Biochemist: The target is an antibiotic biosynthesis monooxygenase from a Clostridiales bacterium, possibly just one domain.

Target sequence: MLVLNVYYKVKPGKREEFYEAVAQSGVAEASRQEAGNIKYDYFRATDDPDLLLLIEHWKDQEAFDFHIQQPHFKELGSIKEEYVTDTNIMKLEG

Starting nanobody: QVQLQESGGGLVQAGGSLRLSCAASGSTLSNLNVGWYRQAPGKQREFVAISNKDYPVYAGSVKGRFTISRDNAKNTVYLQMNSLEPEDTAVYYCNVRKKGKLYWGQGTQVTVSA

Modelled complex:
């Protein structure tokens, strides 16, 4: 199982707007419907109002490689360009 | 200011069909994602479908039964609902997001009898 913890640092005051853009684009739902997806969920940091965490679980690397070719992955990239100032990815295998 | 008007709701027997419309004024819909959501009594509002510019997305519970489509000339997005079930009973809302702001319609009631 491939686990990615993706920390998005969002422009000050824009965290909710960023999440609304992601939700309204359908990215999360499309990602959860991929055969290789086990988990795809967003979490707000309680102590940092500009930090949003995405937790992704994929069956294996092949499932993730398929995911990054999808239109909804590219859509997220476009939304990130508007809102996100830094991305930190912690990749774990289990 | 974007204004949205849902229509097409009503009472239908299980197995039946309805077509909902989301008509807009104050903005063109052609470049906007249009979402459909529903809320049953005592439940949280839930995602139904979204018309993304590149691909439609459906909730798992409606995939294969509901189809979203657009008529850009009429500035309207449709939700075709087939094989309706009593659990589809809810108020259905459309929304759009424009310039960082979310706009909702007032909703249209769909009631599916057993």
């Amino acid at each position: 199982m491939l686990v990615l913890n993706v920390y998005y640092k969002v422009k000050p005051g824009k965290r909710e707007e960023f999440y609304e853009a992601v939700a309204q684009s359908g990215v999360a739902e499309a990602s959860r419907q991929e055969a290789g997806n086990i988990k795809y969920d967003y979490f707000r940091a309680t102590d940092d109002p500009d930090l949003l965490l995405l937790i992704e679980h994929w069956k294996d690397q092949e499932a993730f490689d398929f995911h990054i070719q999808q239109p909804h992955f590219k859509e997220l990239g476009s939304i990130k360009e508007e809102y996100v100032t830094d991305t930190n990815i912690m990749k774990l295998e289990g | 200011q974007v204004q949205l008007q849902e229509s097409g709701g009503g009472l239908v027997q299980a197995g039946g069909s309805l077509r909902l419309s989301c008509a807009a004024s104050g903005s063109t819909l052609s470049n906007l994602n249009v979402g459909w959501y529903r809320q049953a009594p005592g439940k949280q509002r839930e995602f139904v479908a979204i018309s993304n510019k590149d691909y439609p997305v459906y909730a798992g519970s409606v995939k294969g039964r509901f189809t979203i489509s657009r008529d850009n000339a009429k500035n309207t997005v449709y939700l075709q609902m087939n094989s309706l079930e009593p659990e589809d009973t809810a108020v259905y809302y459309c929304n759009v997001r424009k310039k960082g702001k979310l706009y909702w319609g007032q909703g249209t009631q769909v009631t599916v009898s057993a």

Where is the site?

Structural biologist: On a mostly helical surface: the target's Glu17 to Gln33, with Pro71, His72, Glu75 and Tyr83. Numbering is sequential along each chain, not an antibody scheme. Structures and binding outcomes alike are predictions from modeled complexes, not measurements.

Biochemist: Call the best design so far the parent sequence. Do the nanobody mutations T28S, N52Q and R97Y make a stronger or weaker binder?

Structural biologist: Far weaker, by prediction. The parent's Arg97, in CDR3, lies against target Ala21 and Gln24 and hydrogen-bonds to Tyr83. Its CDR2 Asn52 bonds to target Ser25's backbone, while Thr28 makes no steady contact. The variant has no reliable pose, leaving the cause unclear.

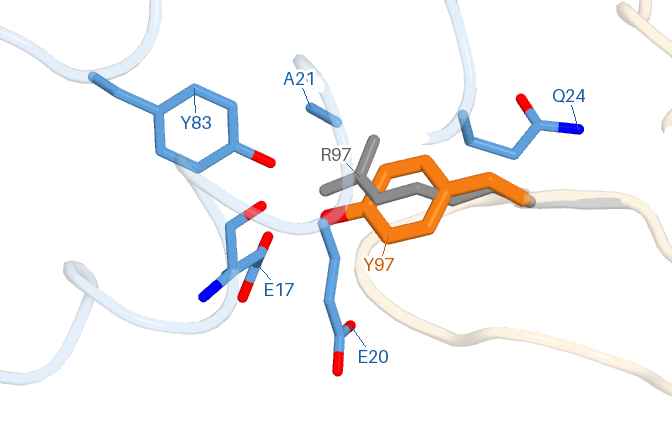
R97Y on the parent's pose near target Ala21, Gln24 and Tyr83, with the old side chain gray, the new orange and the target blue. Each close-up shows one of several predicted models, with close polar atoms joined by dashes; the description keeps to bonds found in a majority of the models.

Biochemist: Where does Y55K with R97S stand against the parent sequence?

Structural biologist: Far behind in the predictions, with no settled pose. The binder's CDR2 Tyr55 rests on target Pro71 and His72. Lysine lacks that flat ring and serine lacks arginine's reach, so both patches may suffer.

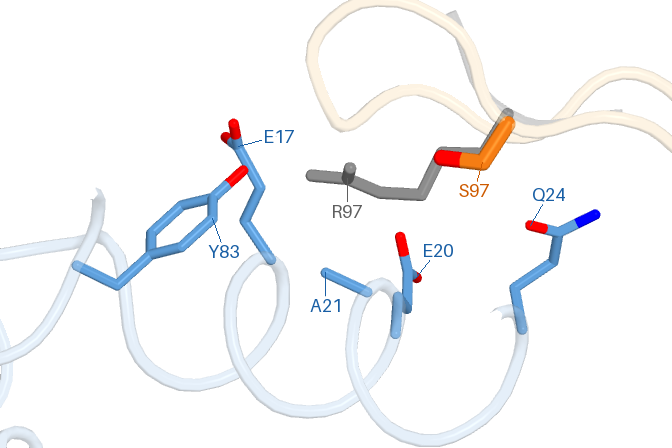
R97S on the parent's pose near target Ala21, Gln24 and Tyr83.

Biochemist: If I order Y55L with R97K, should I expect better or worse binding?

Structural biologist: Much worse, and its placement is uncertain. Leucine stays hydrophobic and lysine stays positive, but together they apparently cannot replace the ring and guanidinium group.

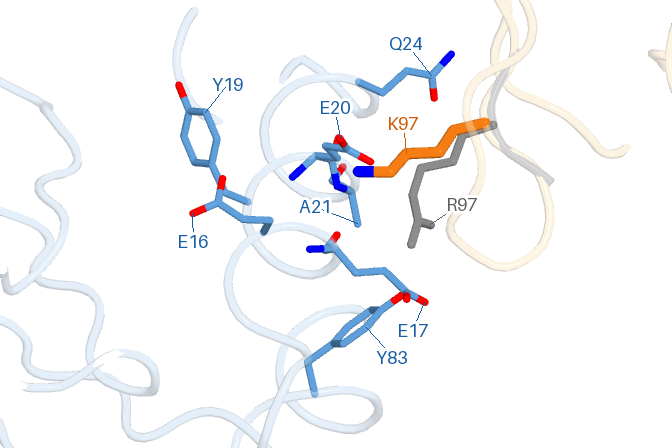
R97K on the parent's pose near target Glu17, Gln24 and Tyr83.

Biochemist: Is N52F with Y58W a gain-of-binding variant?

Structural biologist: No, it is predicted to lose binding. Phenylalanine cannot make Asn52's side-chain hydrogen bond. Binder Tyr58 holds target Gln33 through its backbone, which tryptophan could preserve, but no dependable pose confirms that.

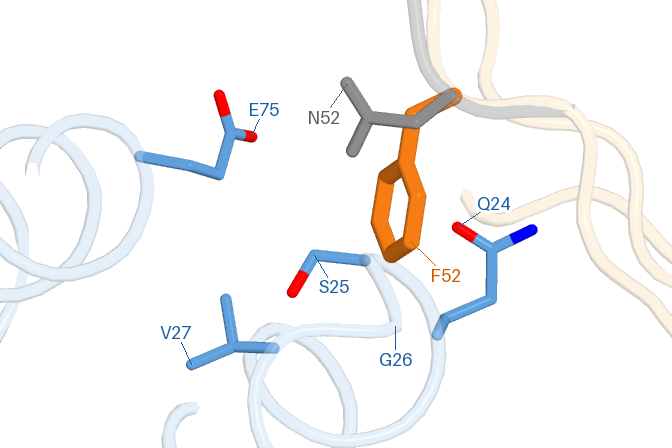
N52F on the parent's pose near target Ser25 and Glu75.

Biochemist: How do Y58F and A59G change affinity?

Structural biologist: Predicted affinity stays about level, so we keep the parent. Binder Phe58 retains the backbone bond to target Gln33, suggesting the hydroxyl is dispensable. Gly59, like alanine, only grazes the target. Binder Tyr55 adds contacts with target Ser25 and Ala30, without evident benefit.

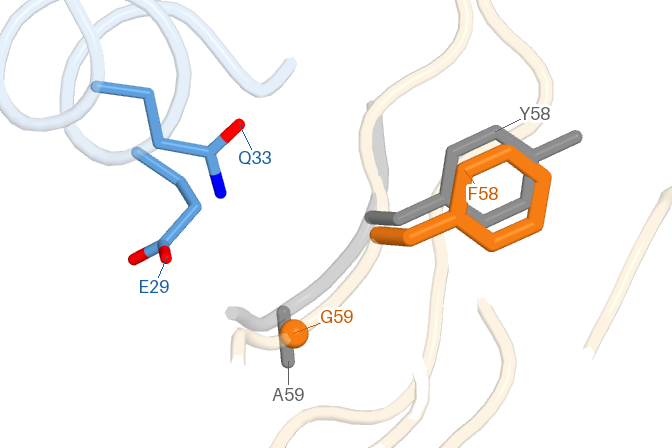
Y58F and A59G beside target Glu29 and Gln33.

Biochemist: Would N33T, K53T and Y55I leave binding unaffected?

Structural biologist: No, predicted binding drops sharply, with no clear pose. The binder's CDR1 Asn33 makes a backbone bond to target Gln24, and Lys53 has no steady contact. Branched isoleucine may fit Pro71 and His72 poorly, though this trial cannot isolate that.

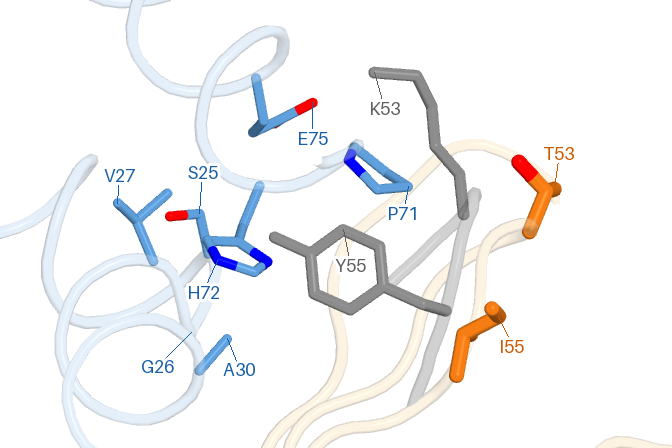
Y55I and K53T on the parent's pose near target Pro71, His72 and Glu75.

Biochemist: Is N52E, Y58E and G100Y a stronger or weaker combination?

Structural biologist: Far weaker in the model, and not reliably placed. The new glutamates approach an already acidic surface, including target Glu29 and Glu75, so repulsion is plausible. Tyr100 also adds bulk where glycine merely brushed target Glu17.

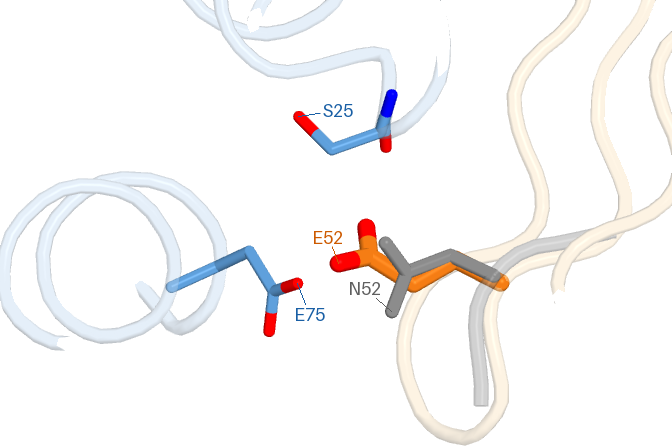
N52E on the parent's pose near target Ser25 and Glu75.

Biochemist: Where does Y58W with R97F stand?

Structural biologist: Ahead in predicted binding, so it becomes the parent sequence. Binder Phe97 gives up the Tyr83 bond but covers target Glu17 and Glu20 as well as Ala21 and Gln24. A ring plausibly suits alanine and those polar residues' carbon stems. Trp58 keeps its backbone bond, Tyr55 gains contacts at target Ser25 and Gly26, and binder Ile50 eases off Gln24. The mutations share the credit.

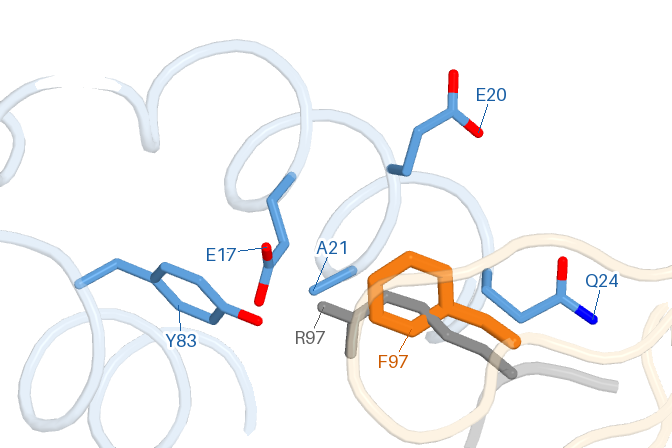
R97F beside target Glu17, Glu20, Ala21 and Gln24.

Biochemist: Should I expect better or worse binding from G35R, Y55P and L102A?

Structural biologist: Much worse, with no trustworthy pose. Proline removes a ring that now spans target Ser25 to Ala30 and Pro71 to Glu75. Near target Gln24, which binder Gly35 and Leu102 touch lightly, arginine may crowd and alanine may leave a gap.

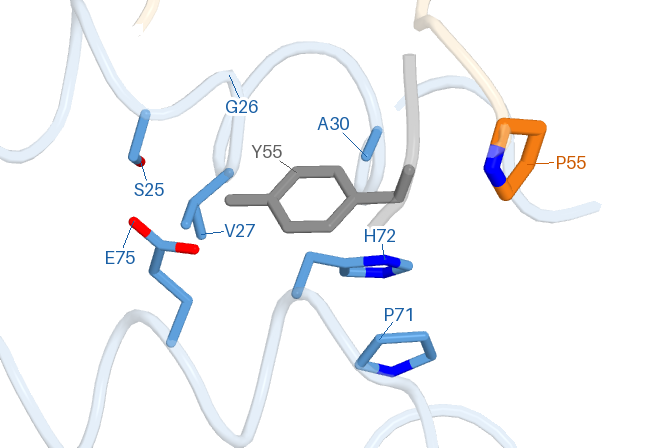
Y55P on the parent's pose near target Ser25, Pro71, His72 and Glu75.

Biochemist: Does N33H with I50L gain binding?

Structural biologist: No, the prediction is a large loss, with uncertain placement. Binder Asn33 hydrogen-bonds to target Gln24, and Ile50 skims Ala23 through Gly26. A bulkier ring and different branching might disturb that fit.

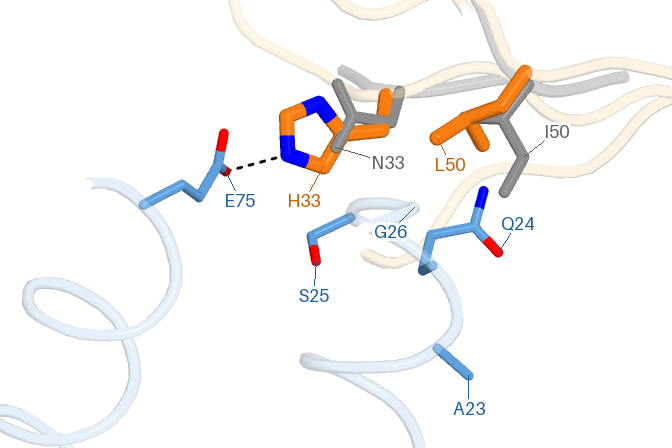
N33H and I50L near target Gln24, Ser25 and Glu75.

Biochemist: What do D54F and F97T do to affinity?

Structural biologist: They are predicted to lower it greatly, leaving no firm pose. Replacing binder Asp54 removes a like charge near target Glu75, but threonine probably cannot cover Phe97's patch.

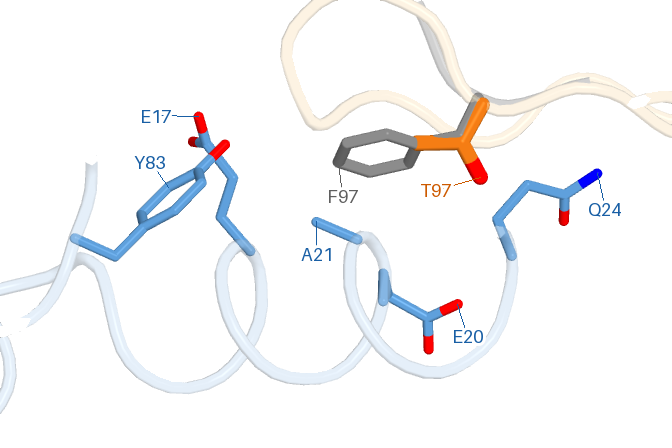
F97T on the parent's pose near target Glu20, Ala21 and Gln24.

Biochemist: Would L29I, I50V and P56D leave binding unchanged?

Structural biologist: No, predicted binding rises, and all three carry forward. The smaller binder Val50 settles against target Ser25, while positions 29 and 56 still make no steady contact. Binder Asn33 gains a bond to target Glu75, and Asp54's unfavorable approach to it disappears. That may outweigh losing Asn52's bond and Tyr55's packing at Ser25.

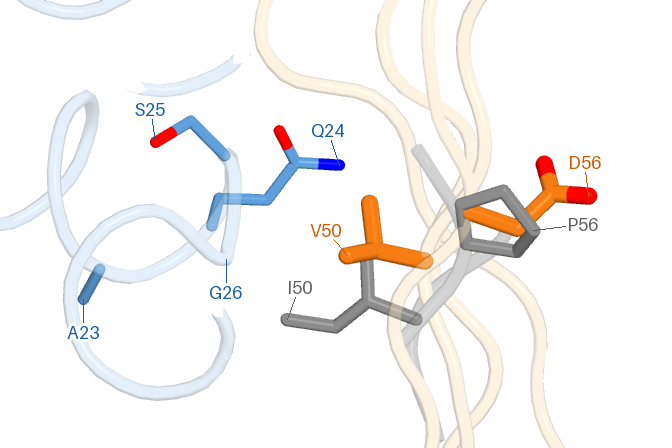
I50V and P56D with target Ala23 through Gly26.

Biochemist: Is N33H with F97Y stronger or weaker?

Structural biologist: Far weaker, as modeled. Yet binder His33 keeps asparagine's contacts, and Tyr97 keeps the packing while bonding to target Glu17's backbone. Binder Asp54 is near target Glu75 again, which may hurt, but the contacts hardly explain so large a loss.

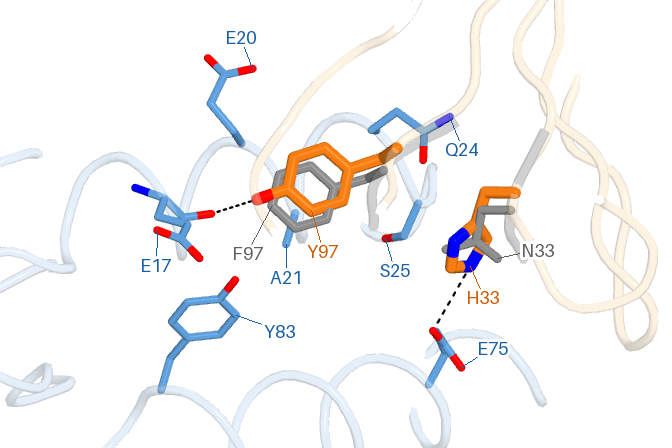
F97Y and N33H with target Glu17, Gln24, Ser25 and Glu75.

Biochemist: Where does the N52Y, F97G and L102Y variant stand?

Structural biologist: Far behind, by prediction, without a stable pose. Glycine strips away the ring over target Ala21. The tyrosines may crowd where binder Asn52 grazes Glu75 and Leu102 now rests on Glu20 and Gln24.

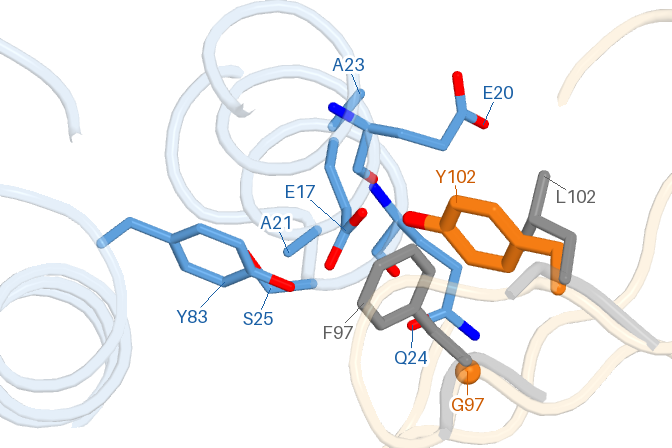
L102Y and F97G on the parent's pose near target Glu20, Ala21 and Gln24.

Biochemist: If I order G100H with L102I, is binding better or worse?

Structural biologist: Worse, the model says. Binder His100 hydrogen-bonds to target Glu17, Glu82 and Tyr83, where glycine made scant contact, but Ile102 loosens from Glu20 and Gln24. Exposed hydrogen bonds compete with water and may not repay lost packing.

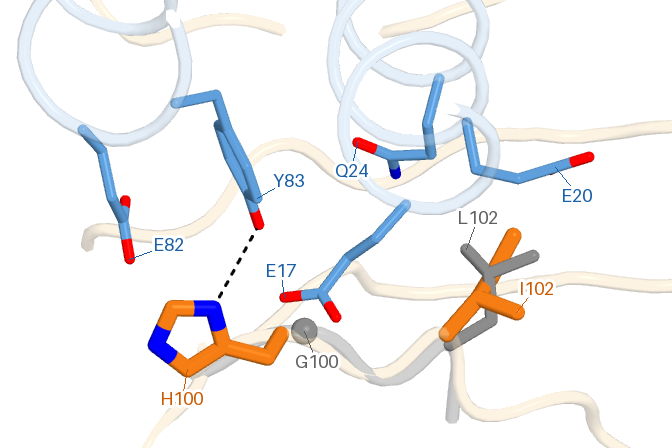
G100H and L102I with target Glu17, Gln24, Glu82 and Tyr83.

Biochemist: Is N95S with L102F a gain?

Structural biologist: No, a large predicted loss, with an unresolved pose. Binder Asn95 hydrogen-bonds to target Gln24. Serine may fall short of it, and phenylalanine may overfill leucine's place.

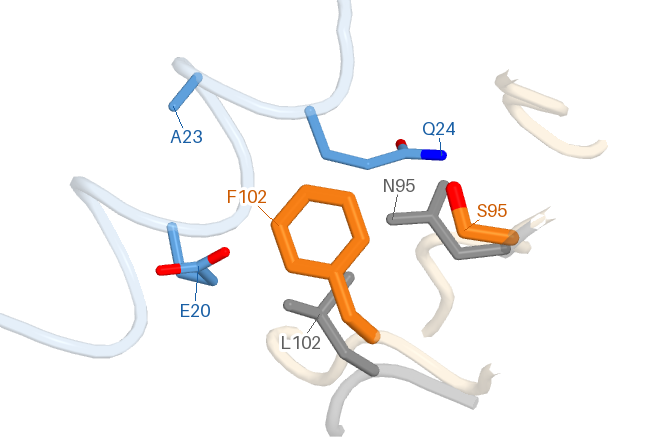
L102F and N95S on the parent's pose near target Glu20 and Gln24.

Biochemist: How do N33E and Y55R affect affinity?

Structural biologist: Predicted affinity falls steeply, and no pose is convincing. Binder Glu33 would put a negative charge where asparagine bonds to target Glu75. Arginine could complement that acid, but may not reproduce Tyr55's fit against Pro71 and His72.

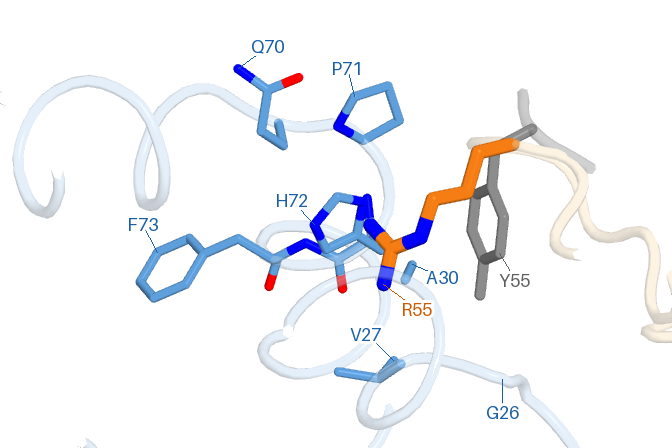
Y55R on the parent's pose near target Ala30, Pro71 and His72.

Biochemist: Would T28S with W58A leave binding unaffected?

Structural biologist: No, predicted binding rises greatly, giving a new parent sequence. Binder Ala58 keeps the backbone bond to target Gln33, and position 28 still lacks steady contact. New backbone bonds link binder Gly60 to target Glu29 and binder Asn95 to target Gln24. Shedding the ring may improve seating, although Ser28 could contribute.

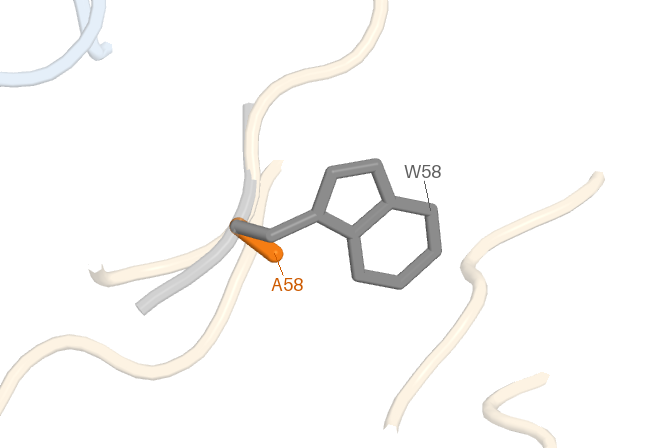
W58A, with no target residue close enough to draw.

Biochemist: Is N33G with N95T stronger or weaker?

Structural biologist: Far weaker in the prediction. Both positions lose steady contact, abandoning target Gln24, Ser25 and Glu75. Binder Val50 also leaves Ser25 and Phe97 leaves Glu20, although Asn52 regains its Ser25 bond. The asparagines appear to anchor the neighboring packing.

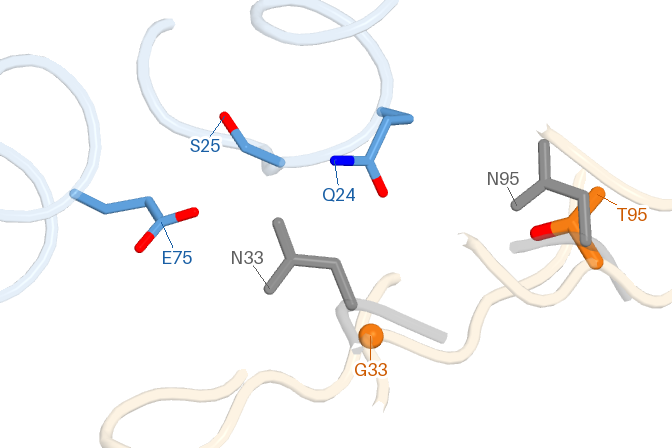
N33G and N95T near target Gln24, Ser25 and Glu75.

Biochemist: Which design is best overall?

Structural biologist: The one carrying T28S, L29I, I50V, P56D, Y58A and R97F. Its modeled interface is confident, and its predicted binding is far better than the start's.

Final sequence: QVQLQESGGGLVQAGGSLRLSCAASGSSISNLNVGWYRQAPGKQREFVAVSNKDYDVAAGSVKGRFTISRDNAKNTVYLQMNSLEPEDTAVYYCNVFKKGKLYWGQGTQVTVSA

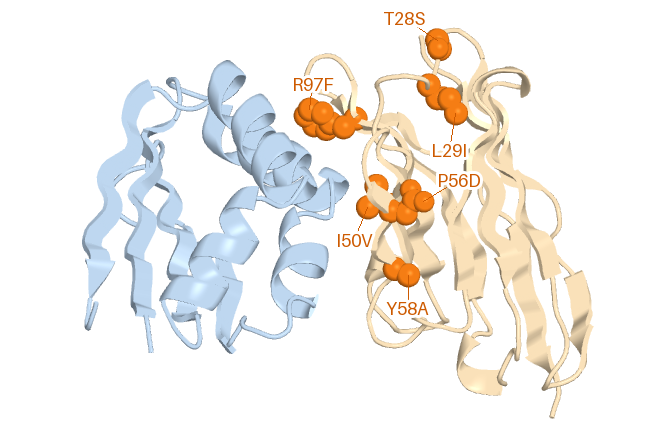
The final complex, target pale blue and binder pale orange, with side chains that differ from the start as orange spheres.

Biochemist: So what does this target want?

Structural biologist: The predictions favor surrounding target Gln24 with small amides at binder positions 33 and 95, phenylalanine at 97 and leucine at 102. Asn33 also reaches target Glu75, and Phe97 covers Glu20 and Ala21. They favor tyrosine at 55 against target Pro71 and His72, valine at 50 against Ser25, and hydrophobic Phe47 and Val57 over Gly26 and Glu29. Binder positions 58 and 60 hold target Gln33 and Glu29 through backbone, so small side chains suffice.

They disfavor replacing Tyr55, shrinking Phe97, changing the two asparagines, bringing acids near Glu75 or trading packing for peripheral hydrogen bonds. Because mutations always came in groups, each single-position preference remains an inference.